Side-chain swaps in an antibody Fv against a Leptospira anti-sigma factor antagonist

The target was an anti-sigma factor antagonist from Leptospira: MLIQSHRQENHLLLSIQRDVLMENSREFYQEFEKAIESSNFGKLTMDFHSVKFLDSSGIGAVIKASSALHNRGVEIFVTNLNKNLNSVFRLSGLNHILSILTLDEYLSKFPEFQNTLEA

The starting Fv, numbered sequentially along each chain, was: VH: QVQLVQSGAEVKKPGSSVKVSCKASGGNFSDQAAHWVRQAPGQGLEYLGYIFPIFGVTNYNEKFKGRVTITADKSTSTAYMELSSLRSEDTAVYYCARRGESVYEGPLQYWGQGTMVTVSS VL: DVVMTQSPLSLPVTLGQPASISCRSSQSLEYSDGNAFLYWFQQRPGQSPRRLIYKGSNRDSGVPDRFSGSGSGTDFTLKISRVEAEDVGVYYCMQGLQDPLTFGQGTKLEIK

In silico complex, binder last:
Amino acid sequence: MLIQSHRQENHLLLSIQRDVLMENSREFYQEFEKAIESSNFGKLTMDFHSVKFLDSSGIGAVIKASSALHNRGVEIFVTNLNKNLNSVFRLSGLNHILSILTLDEYLSKFPEFQNTLEA
Amino acid sequence: QVQLVQSGAEVKKPGSSVKVSCKASGGNFSDQAAHWVRQAPGQGLEYLGYIFPIFGVTNYNEKFKGRVTITADKSTSTAYMELSSLRSEDTAVYYCARRGESVYEGPLQYWGQGTMVTVSS
Amino acid sequence: DVVMTQSPLSLPVTLGQPASISCRSSQSLEYSDGNAFLYWFQQRPGQSPRRLIYKGSNRDSGVPDRFSGSGSGTDFTLKISRVEAEDVGVYYCMQGLQDPLTFGQGTKLEIK
């Protein structure tokens, strides 16, 4: 499984379990679609703790996922990006769409996910 | 691989508007920002703004806020830049530009051929 | 806005000699990944701009190895080791870290 889901009330957290690459970007998007089938959340976080690298297909899949959430009016947060991925998100322009937070910033804003993200 | 083809030269009167098109072929149009840059005769490059087509999000250089509108038509892979309330100072070549194949390399790798807009009475 | 300042603005060079163009930004262009978001463009007479260097020092594909970029923080340099006739044109630095993207004033390279 590429995505593990955790829910706290109106906030869905998707923990991405490995790199998203050309080989698995279709499977990533299919799991993403399944995870968001419910229309009962207003906030979504993508946790990149286990992701070291995204190739062009992986970045494309994240953009497509972000577009689907944006179209639903969902507030999108991202945390646990490594230094290279943080740069990639800004170069792609996703920083204008997503709220990119360090883990400390994120847990200050959403302490309800502390056990999930620090386990 | 990515080619950007712009609409032809235009001559406009002060106070009117101009809309320049930029059609992309190759690459993925909707998931990349389309940027607009201009150059007055004998002058340097000046950034106008961008559109991120898949999101419909725009960002404009504050210098042009209120006069510039950037749009995209995903079905034709075409970006548009409209500049209103034209002045003689707006006489310039207008370029569209996009990033290359790798996001890691950053913006403005591919450039259109430019569109000359002349504003004169 | 980030202000980009180039020097010199006019650069006459003898064929086969080196050329050096300086670019200074009003704030650091270093990003947390260790890269500088500084870009160099060449514009030959009558042509669209062409990107030569991305992220401070990386040559784009098809750019001759006589072009090199260096620098960090706020101070950057484009060097041409041996100027050729085809290098005539205007060179621009650009910062890509902050919106709006901003360019230097340009350096016109001419053959003496």
């Amino acid at each position: 499984m590429l995505i593990q889901s955790h829910r706290q009330e109106n906030h869905l957290l998707l923990s991405i379990q490995r790199d998203v690459l050309m080989e698995n970007s279709r499977e990533f998007y299919q799991e993403f679609e399944k995870a968001i089938e419910s229309s009962n959340f207003g906030k979504l976080t993508m946790d990149f703790h286990s992701v070291k690298f995204l190739d062009s297909s992986g970045i494309g899949a994240v953009i497509k996922a972000s577009s689907a959430l944006h179209n639903r009016g969902v507030e999108i947060f991202v945390t646990n990006l490594n230094k290279n991925l943080n740069s990639v998100f800004r170069l792609s322009g996703l920083n204008h769409i997503l709220s990119i937070l360090t883990l400390d910033e994120y847990l200050s804003k959403f302490p309800e996910f502390q056990n999930t993200l620090e386990a | 691989q990515v080619q950007l083809v712009q609409s032809g030269a235009e001559v406009k009167k002060p106070g009117s508007s101009v809309k320049v098109s930029c059609k992309a072929s190759g690459g993925n149009f909707s998931d990349q920002a389309a940027h607009w840059v201009r150059q007055a005769p004998g002058q340097g490059l000046e950034y106008l703004g961008y559109i991120f087509p898949i999101f419909g999000v725009t960002n404009y250089n504050e210098k042009f806020k209120g006069r510039v509108t950037i749009t995209a038509d995903k079905s034709t892979s075409t970006a548009y830049m409209e500049l209103s309330s034209l002045r003689s100072e707006d006489t310039a070549v207008y370029y569209c530009a996009r990033r290359g194949e790798s996001v890691y390399e950053g913006p403005l790798q591919y450039w259109g051929q430019g569109t000359m807009v002349t504003v004169s009475s | 806005d980030v202000v980009m300042t180039q020097s010199p603005l006019s650069l006459p060079v003898t064929l086969g000699q080196p050329a050096s163009i300086s670019c200074r930004s009003s704030q650091s262009l270093e990003y947390s990944d260790g890269n500088a978001f500084l870009y160099w463009f060449q514009q030959r007479p009558g042509q669209s701009p062409r990107r030569l260097i991305y992220k401070g020092s990386n040559r784009d594909s098809g750019v001759p190895d006589r072009f090199s970029g260096s620098g960090s923080g706020t101070d950057f340099t484009l060097k041409i080791s041996r100027v050729e006739a085809e290098d005539v044109g205007v060179y621009y630095c650009m910062q890509g870290l902050q919106d709006p993207l901003t360019f230097g004033q340009g350096t016109k390279l001419e053959i003496k």

All structures and binding effects here are model predictions, and experiments might show otherwise.

The first step, VH F52P, replaced a CDR-H2 ring that lay against target S92 and G93. Following the swap, predicted binding was greatly impaired, and the starting design remained the template. No reliable pose emerged. Proline probably could not cover the same surface, and may have distorted the loop.

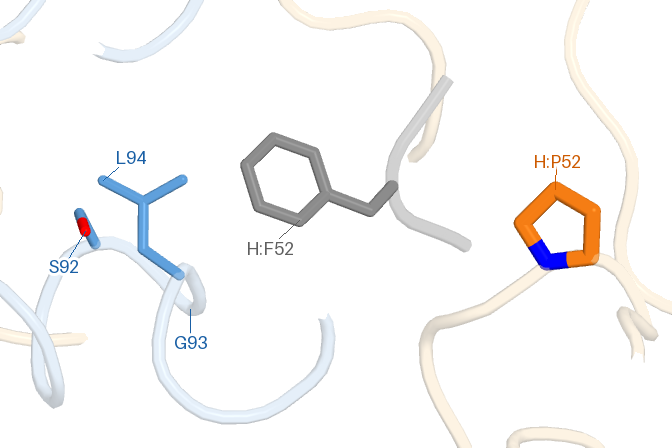
VH F52P laid onto the template's pose near target S92, G93 and L94, with the old side chain gray, the new one orange and target residues blue. Here and below, any dashes link polar atoms that lie close in one sampled model; a bond that most other predictions lack is treated as absent in the text.

VH F52M exchanged the same ring for methionine. Affinity was estimated to be lower than the template's, and the pose was uncertain. A flexible hydrophobic chain apparently could not stand in for a flat ring.

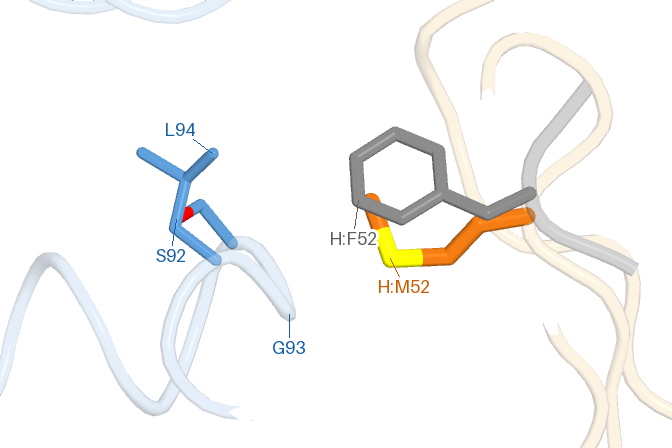
VH F52M near target S92, G93 and L94.

VL Y31F removed the hydroxyl from a CDR-L1 tyrosine that hydrogen-bonded to target N86 and rested against S87 and R90. Introducing it increased predicted affinity, and the variant became the template. Phenylalanine touched all three residues, suggesting that the ring's fit mattered more than the hydrogen bond.

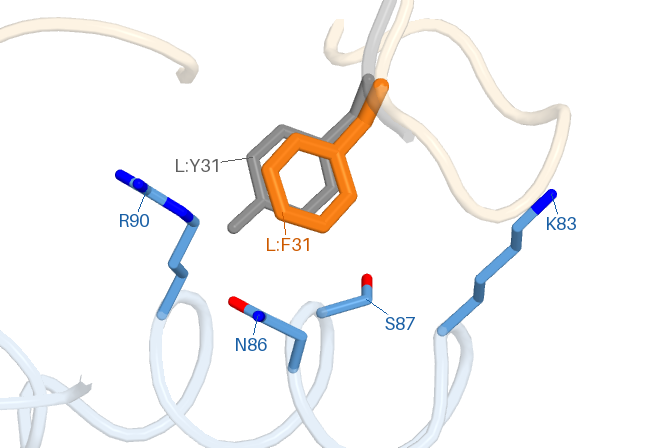
VL Y31F near target K83, N86, S87 and R90.

VH I54D changed a CDR-H2 residue that touched target I63 and S67 and hydrogen-bonded to S67 through its backbone. It made for a far worse predicted binder, with no dependable pose. Burying a charge against this partly hydrophobic helix was probably costly.

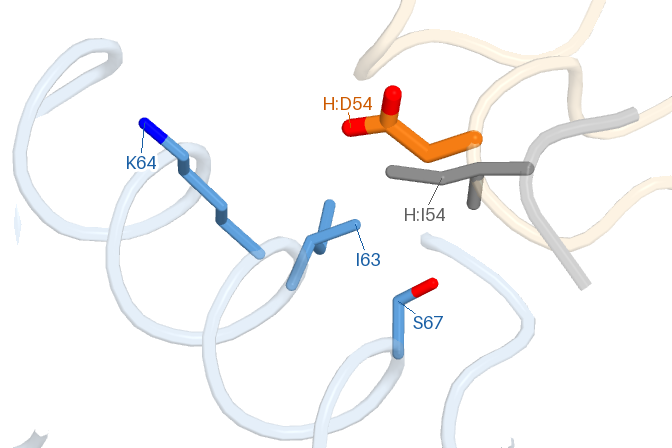
VH I54D near target I63, K64 and S67.

The next step paired VL F31S, at the ring against target N86, S87 and R90, with VL D99G, at a CDR-L3 aspartate hydrogen-bonded to target H96. Modelled binding was severely impaired, and the Fv could not be placed confidently. Losing the ring, the hydrogen bond or both could have been responsible.

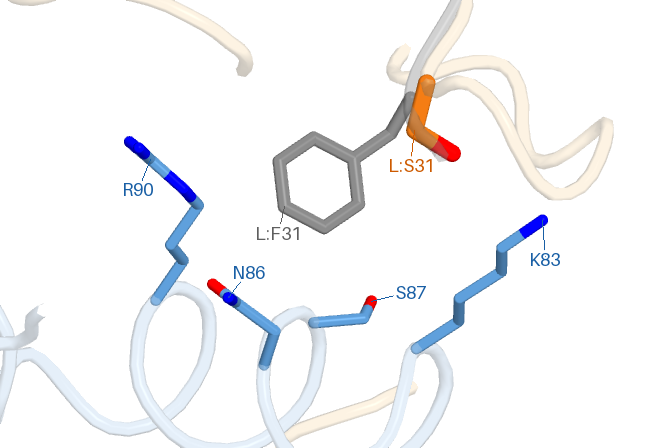
VL F31S laid onto the template's pose near target K83, N86, S87 and R90.

VL F31H replaced that ring again, while VL S32Y enlarged a neighbor that only grazed target K83. Following these swaps, predicted binding fell sharply, and no clear pose was found. Histidine may have been too polar or tyrosine too bulky, but their effects could not be separated.

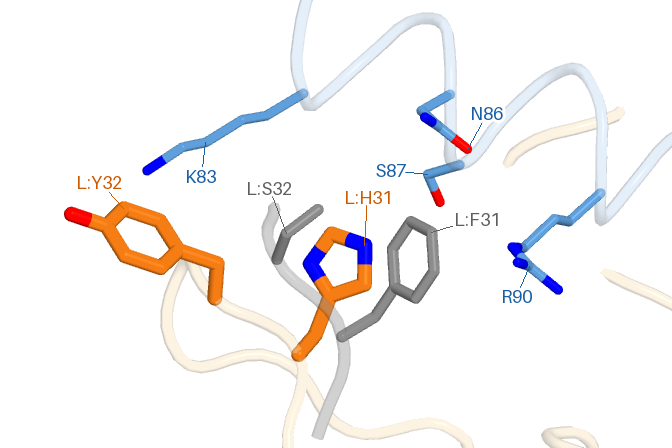
VL F31H and S32Y laid onto the template's pose near target K83, N86, S87 and R90.

VH Y104W enlarged a CDR-H3 ring that met target F53 and V88 and hydrogen-bonded to the backbone of L54. Estimated affinity was close to that of the template, which was kept. Tryptophan retained the F53 and V88 contacts without the bond, so aromatic packing seemed to be the main contribution.

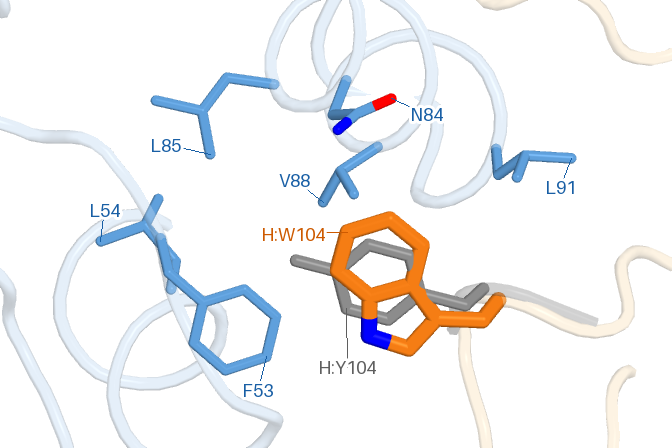
VH Y104W near target F53, L54, N84 and V88.

VH V57Y, at a CDR-H2 valine touching target I97, came together with VL N35Y, at a CDR-L1 position without steady target contact. The pair made for a better predicted binder, and both entered the template. VH Y57 reached target H96 as well as I97, VL Y35 found no lasting partner, and VH I54 lost its backbone bond to target S67. Broader packing at VH 57 was a plausible cause, although neither swap was tested alone.

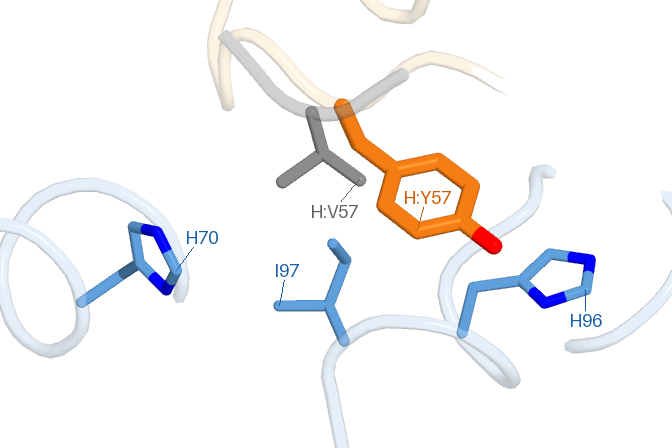
VH V57Y near target H70, H96 and I97.

VH D31N neutralized a CDR-H1 aspartate lying against target I63. In predicted binding, the variant was greatly impaired. The Fv adopted a different pose, with the asparagine beside target H96. The original contact did not explain why so small a change mattered so much.

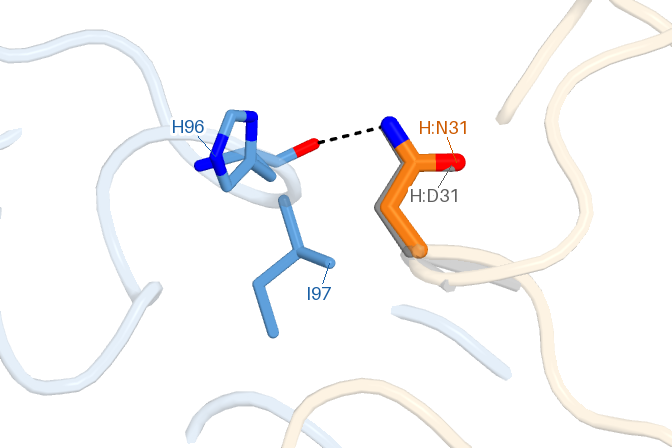
VH D31N near target H96 and I97, with the old binder laid onto the new pose.

VL S32N lengthened a serine that by now hydrogen-bonded to the backbone of target K83. Following the swap, the modelled complex bound far more weakly. Asparagine only brushed target K83 and N86, and VL D33 lost its hydrogen bond to target S87, although VL Y35 gained packing and a hydrogen bond with target N84. The larger residue probably shifted the loop.

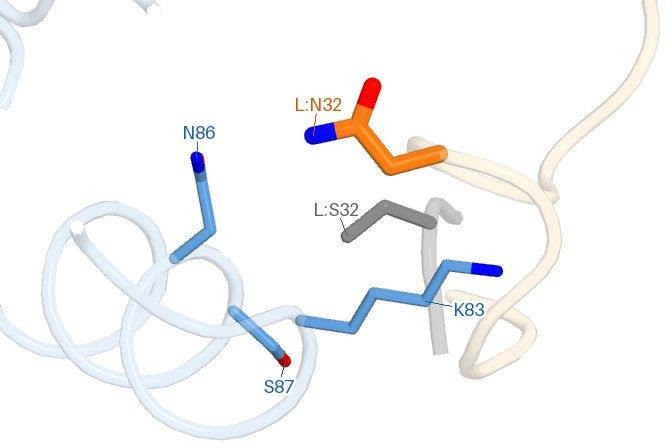
VL S32N near target K83, N86 and S87.

VH V103F put a ring where a CDR-H3 valine nestled among target I59, L91 and S92. Affinity was estimated to be far below the template's, with no trustworthy pose. The space was probably too tight for phenylalanine.

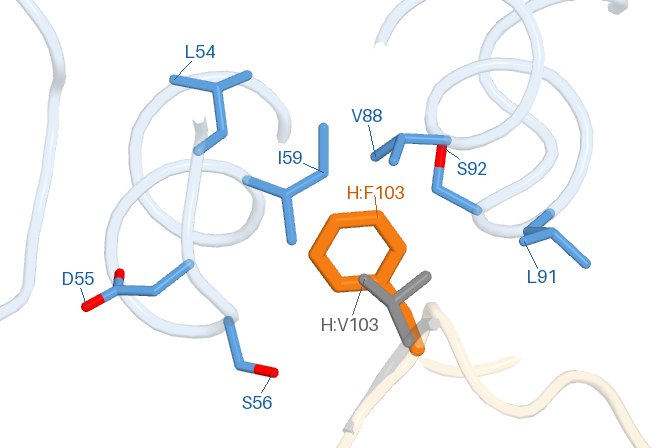
VH V103F laid onto the template's pose near target S56, I59, V88, L91 and S92.

VL L97D replaced a CDR-L3 leucine that leaned on target R90 and hydrogen-bonded to it through its backbone. Introducing it sharply decreased predicted affinity. Aspartate formed a salt bridge with R90, but VL F31 lost its packing with target N86 and R90, and VL D33 its bond to target S87. The charge pair apparently could not repay those losses.

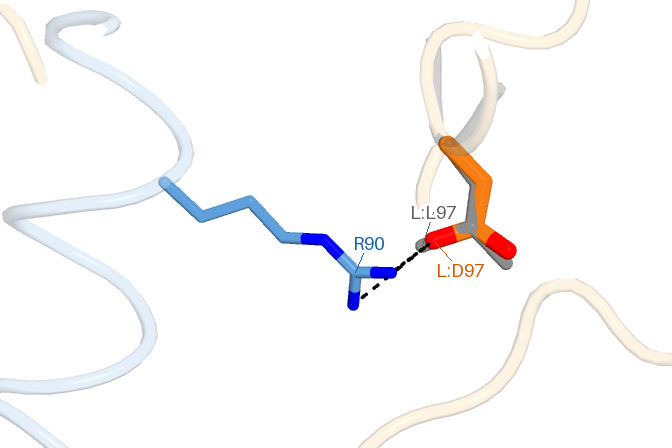
VL L97D near target R90.

VL F31Q put a flexible amide in place of the ring against target N86, S87 and R90. It made for a worse predicted binder. Glutamine merely skimmed R90, supporting the idea that this patch favored a broad aromatic face.

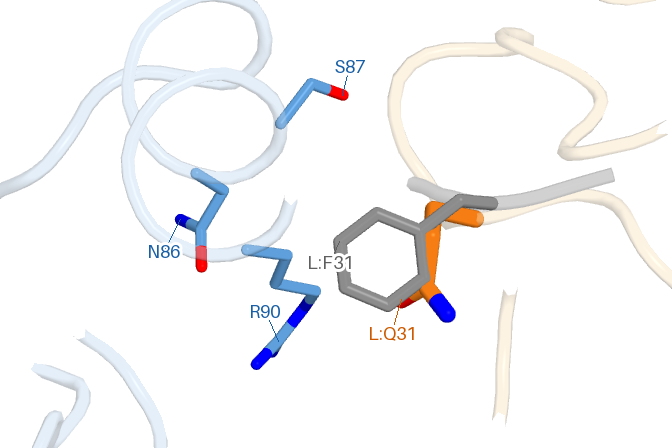
VL F31Q near target N86, S87 and R90.

VH Y50T shortened a CDR-H2 residue that hydrogen-bonded to target H96. Computed binding was heavily impaired, and the pose was unresolved. Threonine also carries a hydroxyl, but probably could not reach as far or fill the ring's space.

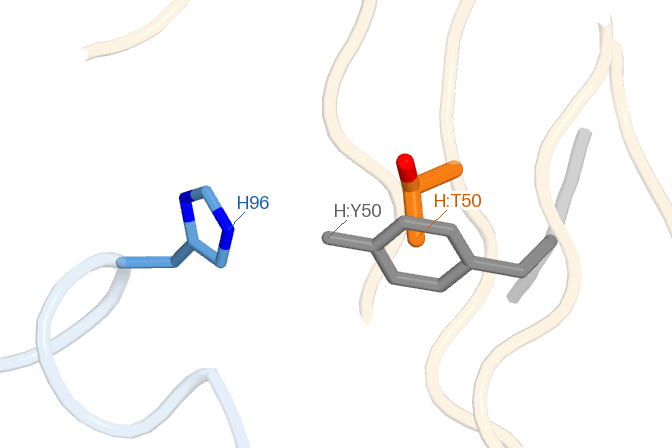
VH Y50T near target H96.

VH A33L enlarged a CDR-H1 alanine that had no persistent target contact. Following the swap, predicted binding improved greatly, and the variant became the template. Leucine settled against target G93, and VH F52 gained contacts with target L94 and I97. It likely filled a gap over the glycine and helped seat the nearby ring.

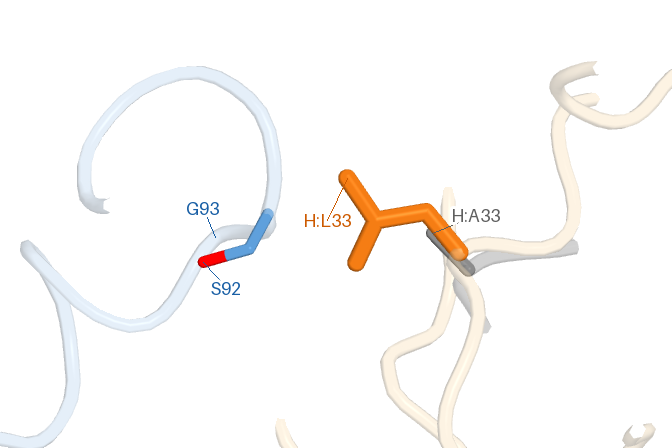
VH A33L near target S92 and G93.

VH F52T removed that ring, which now spanned target I63, S92, G93, L94 and I97. Estimated affinity was far lower than the template's, and no convincing pose emerged. Like proline and methionine, threonine presumably lacked the flat surface needed here.

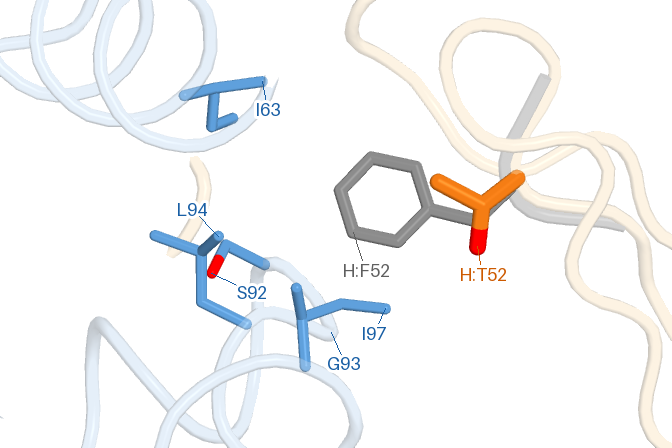
VH F52T laid onto the template's pose near target I63, S92, G93, L94 and I97.

VH Y57H changed a tyrosine that lay against target H96 and I97 and now also hydrogen-bonded to H96. Introducing it left predicted affinity about the same, and the template stayed. Histidine touched both residues without the hydrogen bond, suggesting that a ring was enough.

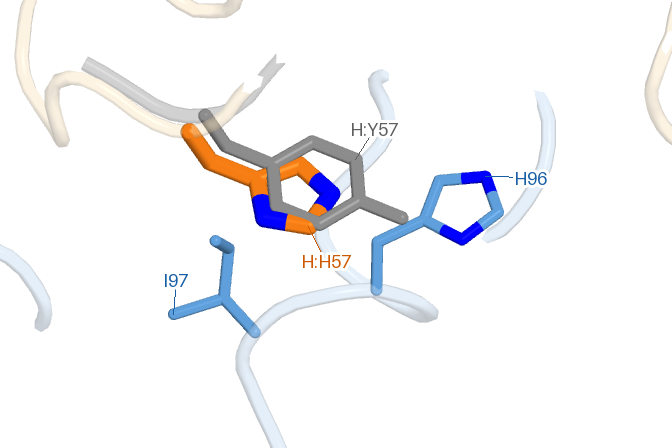
VH Y57H near target H96 and I97.

The best design carried VH A33L, VH V57Y, VL Y31F and VL N35Y, and was predicted to bind far better than the start, in a confidently modelled pose: VH: QVQLVQSGAEVKKPGSSVKVSCKASGGNFSDQLAHWVRQAPGQGLEYLGYIFPIFGYTNYNEKFKGRVTITADKSTSTAYMELSSLRSEDTAVYYCARRGESVYEGPLQYWGQGTMVTVSS VL: DVVMTQSPLSLPVTLGQPASISCRSSQSLEFSDGYAFLYWFQQRPGQSPRRLIYKGSNRDSGVPDRFSGSGSGTDFTLKISRVEAEDVGVYYCMQGLQDPLTFGQGTKLEIK

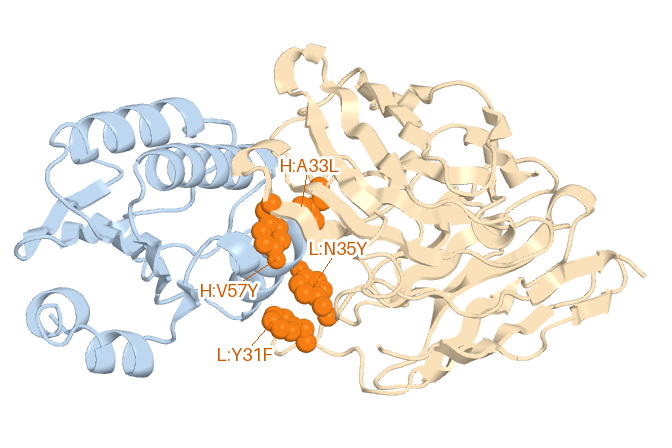
The final complex, with the target pale blue, the binder pale orange and side chains that differ from the start as orange spheres.

Overall, the predictions favored hydrophobic cover over target S92 to I97 and the adjoining helix around I63. This meant leucine at VH 33, phenylalanine at VH 52 and isoleucine at VH 54, alongside the untested VH F55. At target H96, they favored tyrosine over threonine at VH 50 and accepted either tyrosine or histidine at VH 57, with VL D99 supplying a further hydrogen bond.

Along target K83 to L91, they favored phenylalanine at VL 31, a small serine at VL 32, leucine at VL 97, a compact valine at VH 103, and tyrosine or tryptophan at VH 104. They argued against removing the interface rings, enlarging VL S32 or VH V103, neutralizing VH D31 to asparagine, and trading a hydrophobic contact for aspartate, even where a salt bridge could form.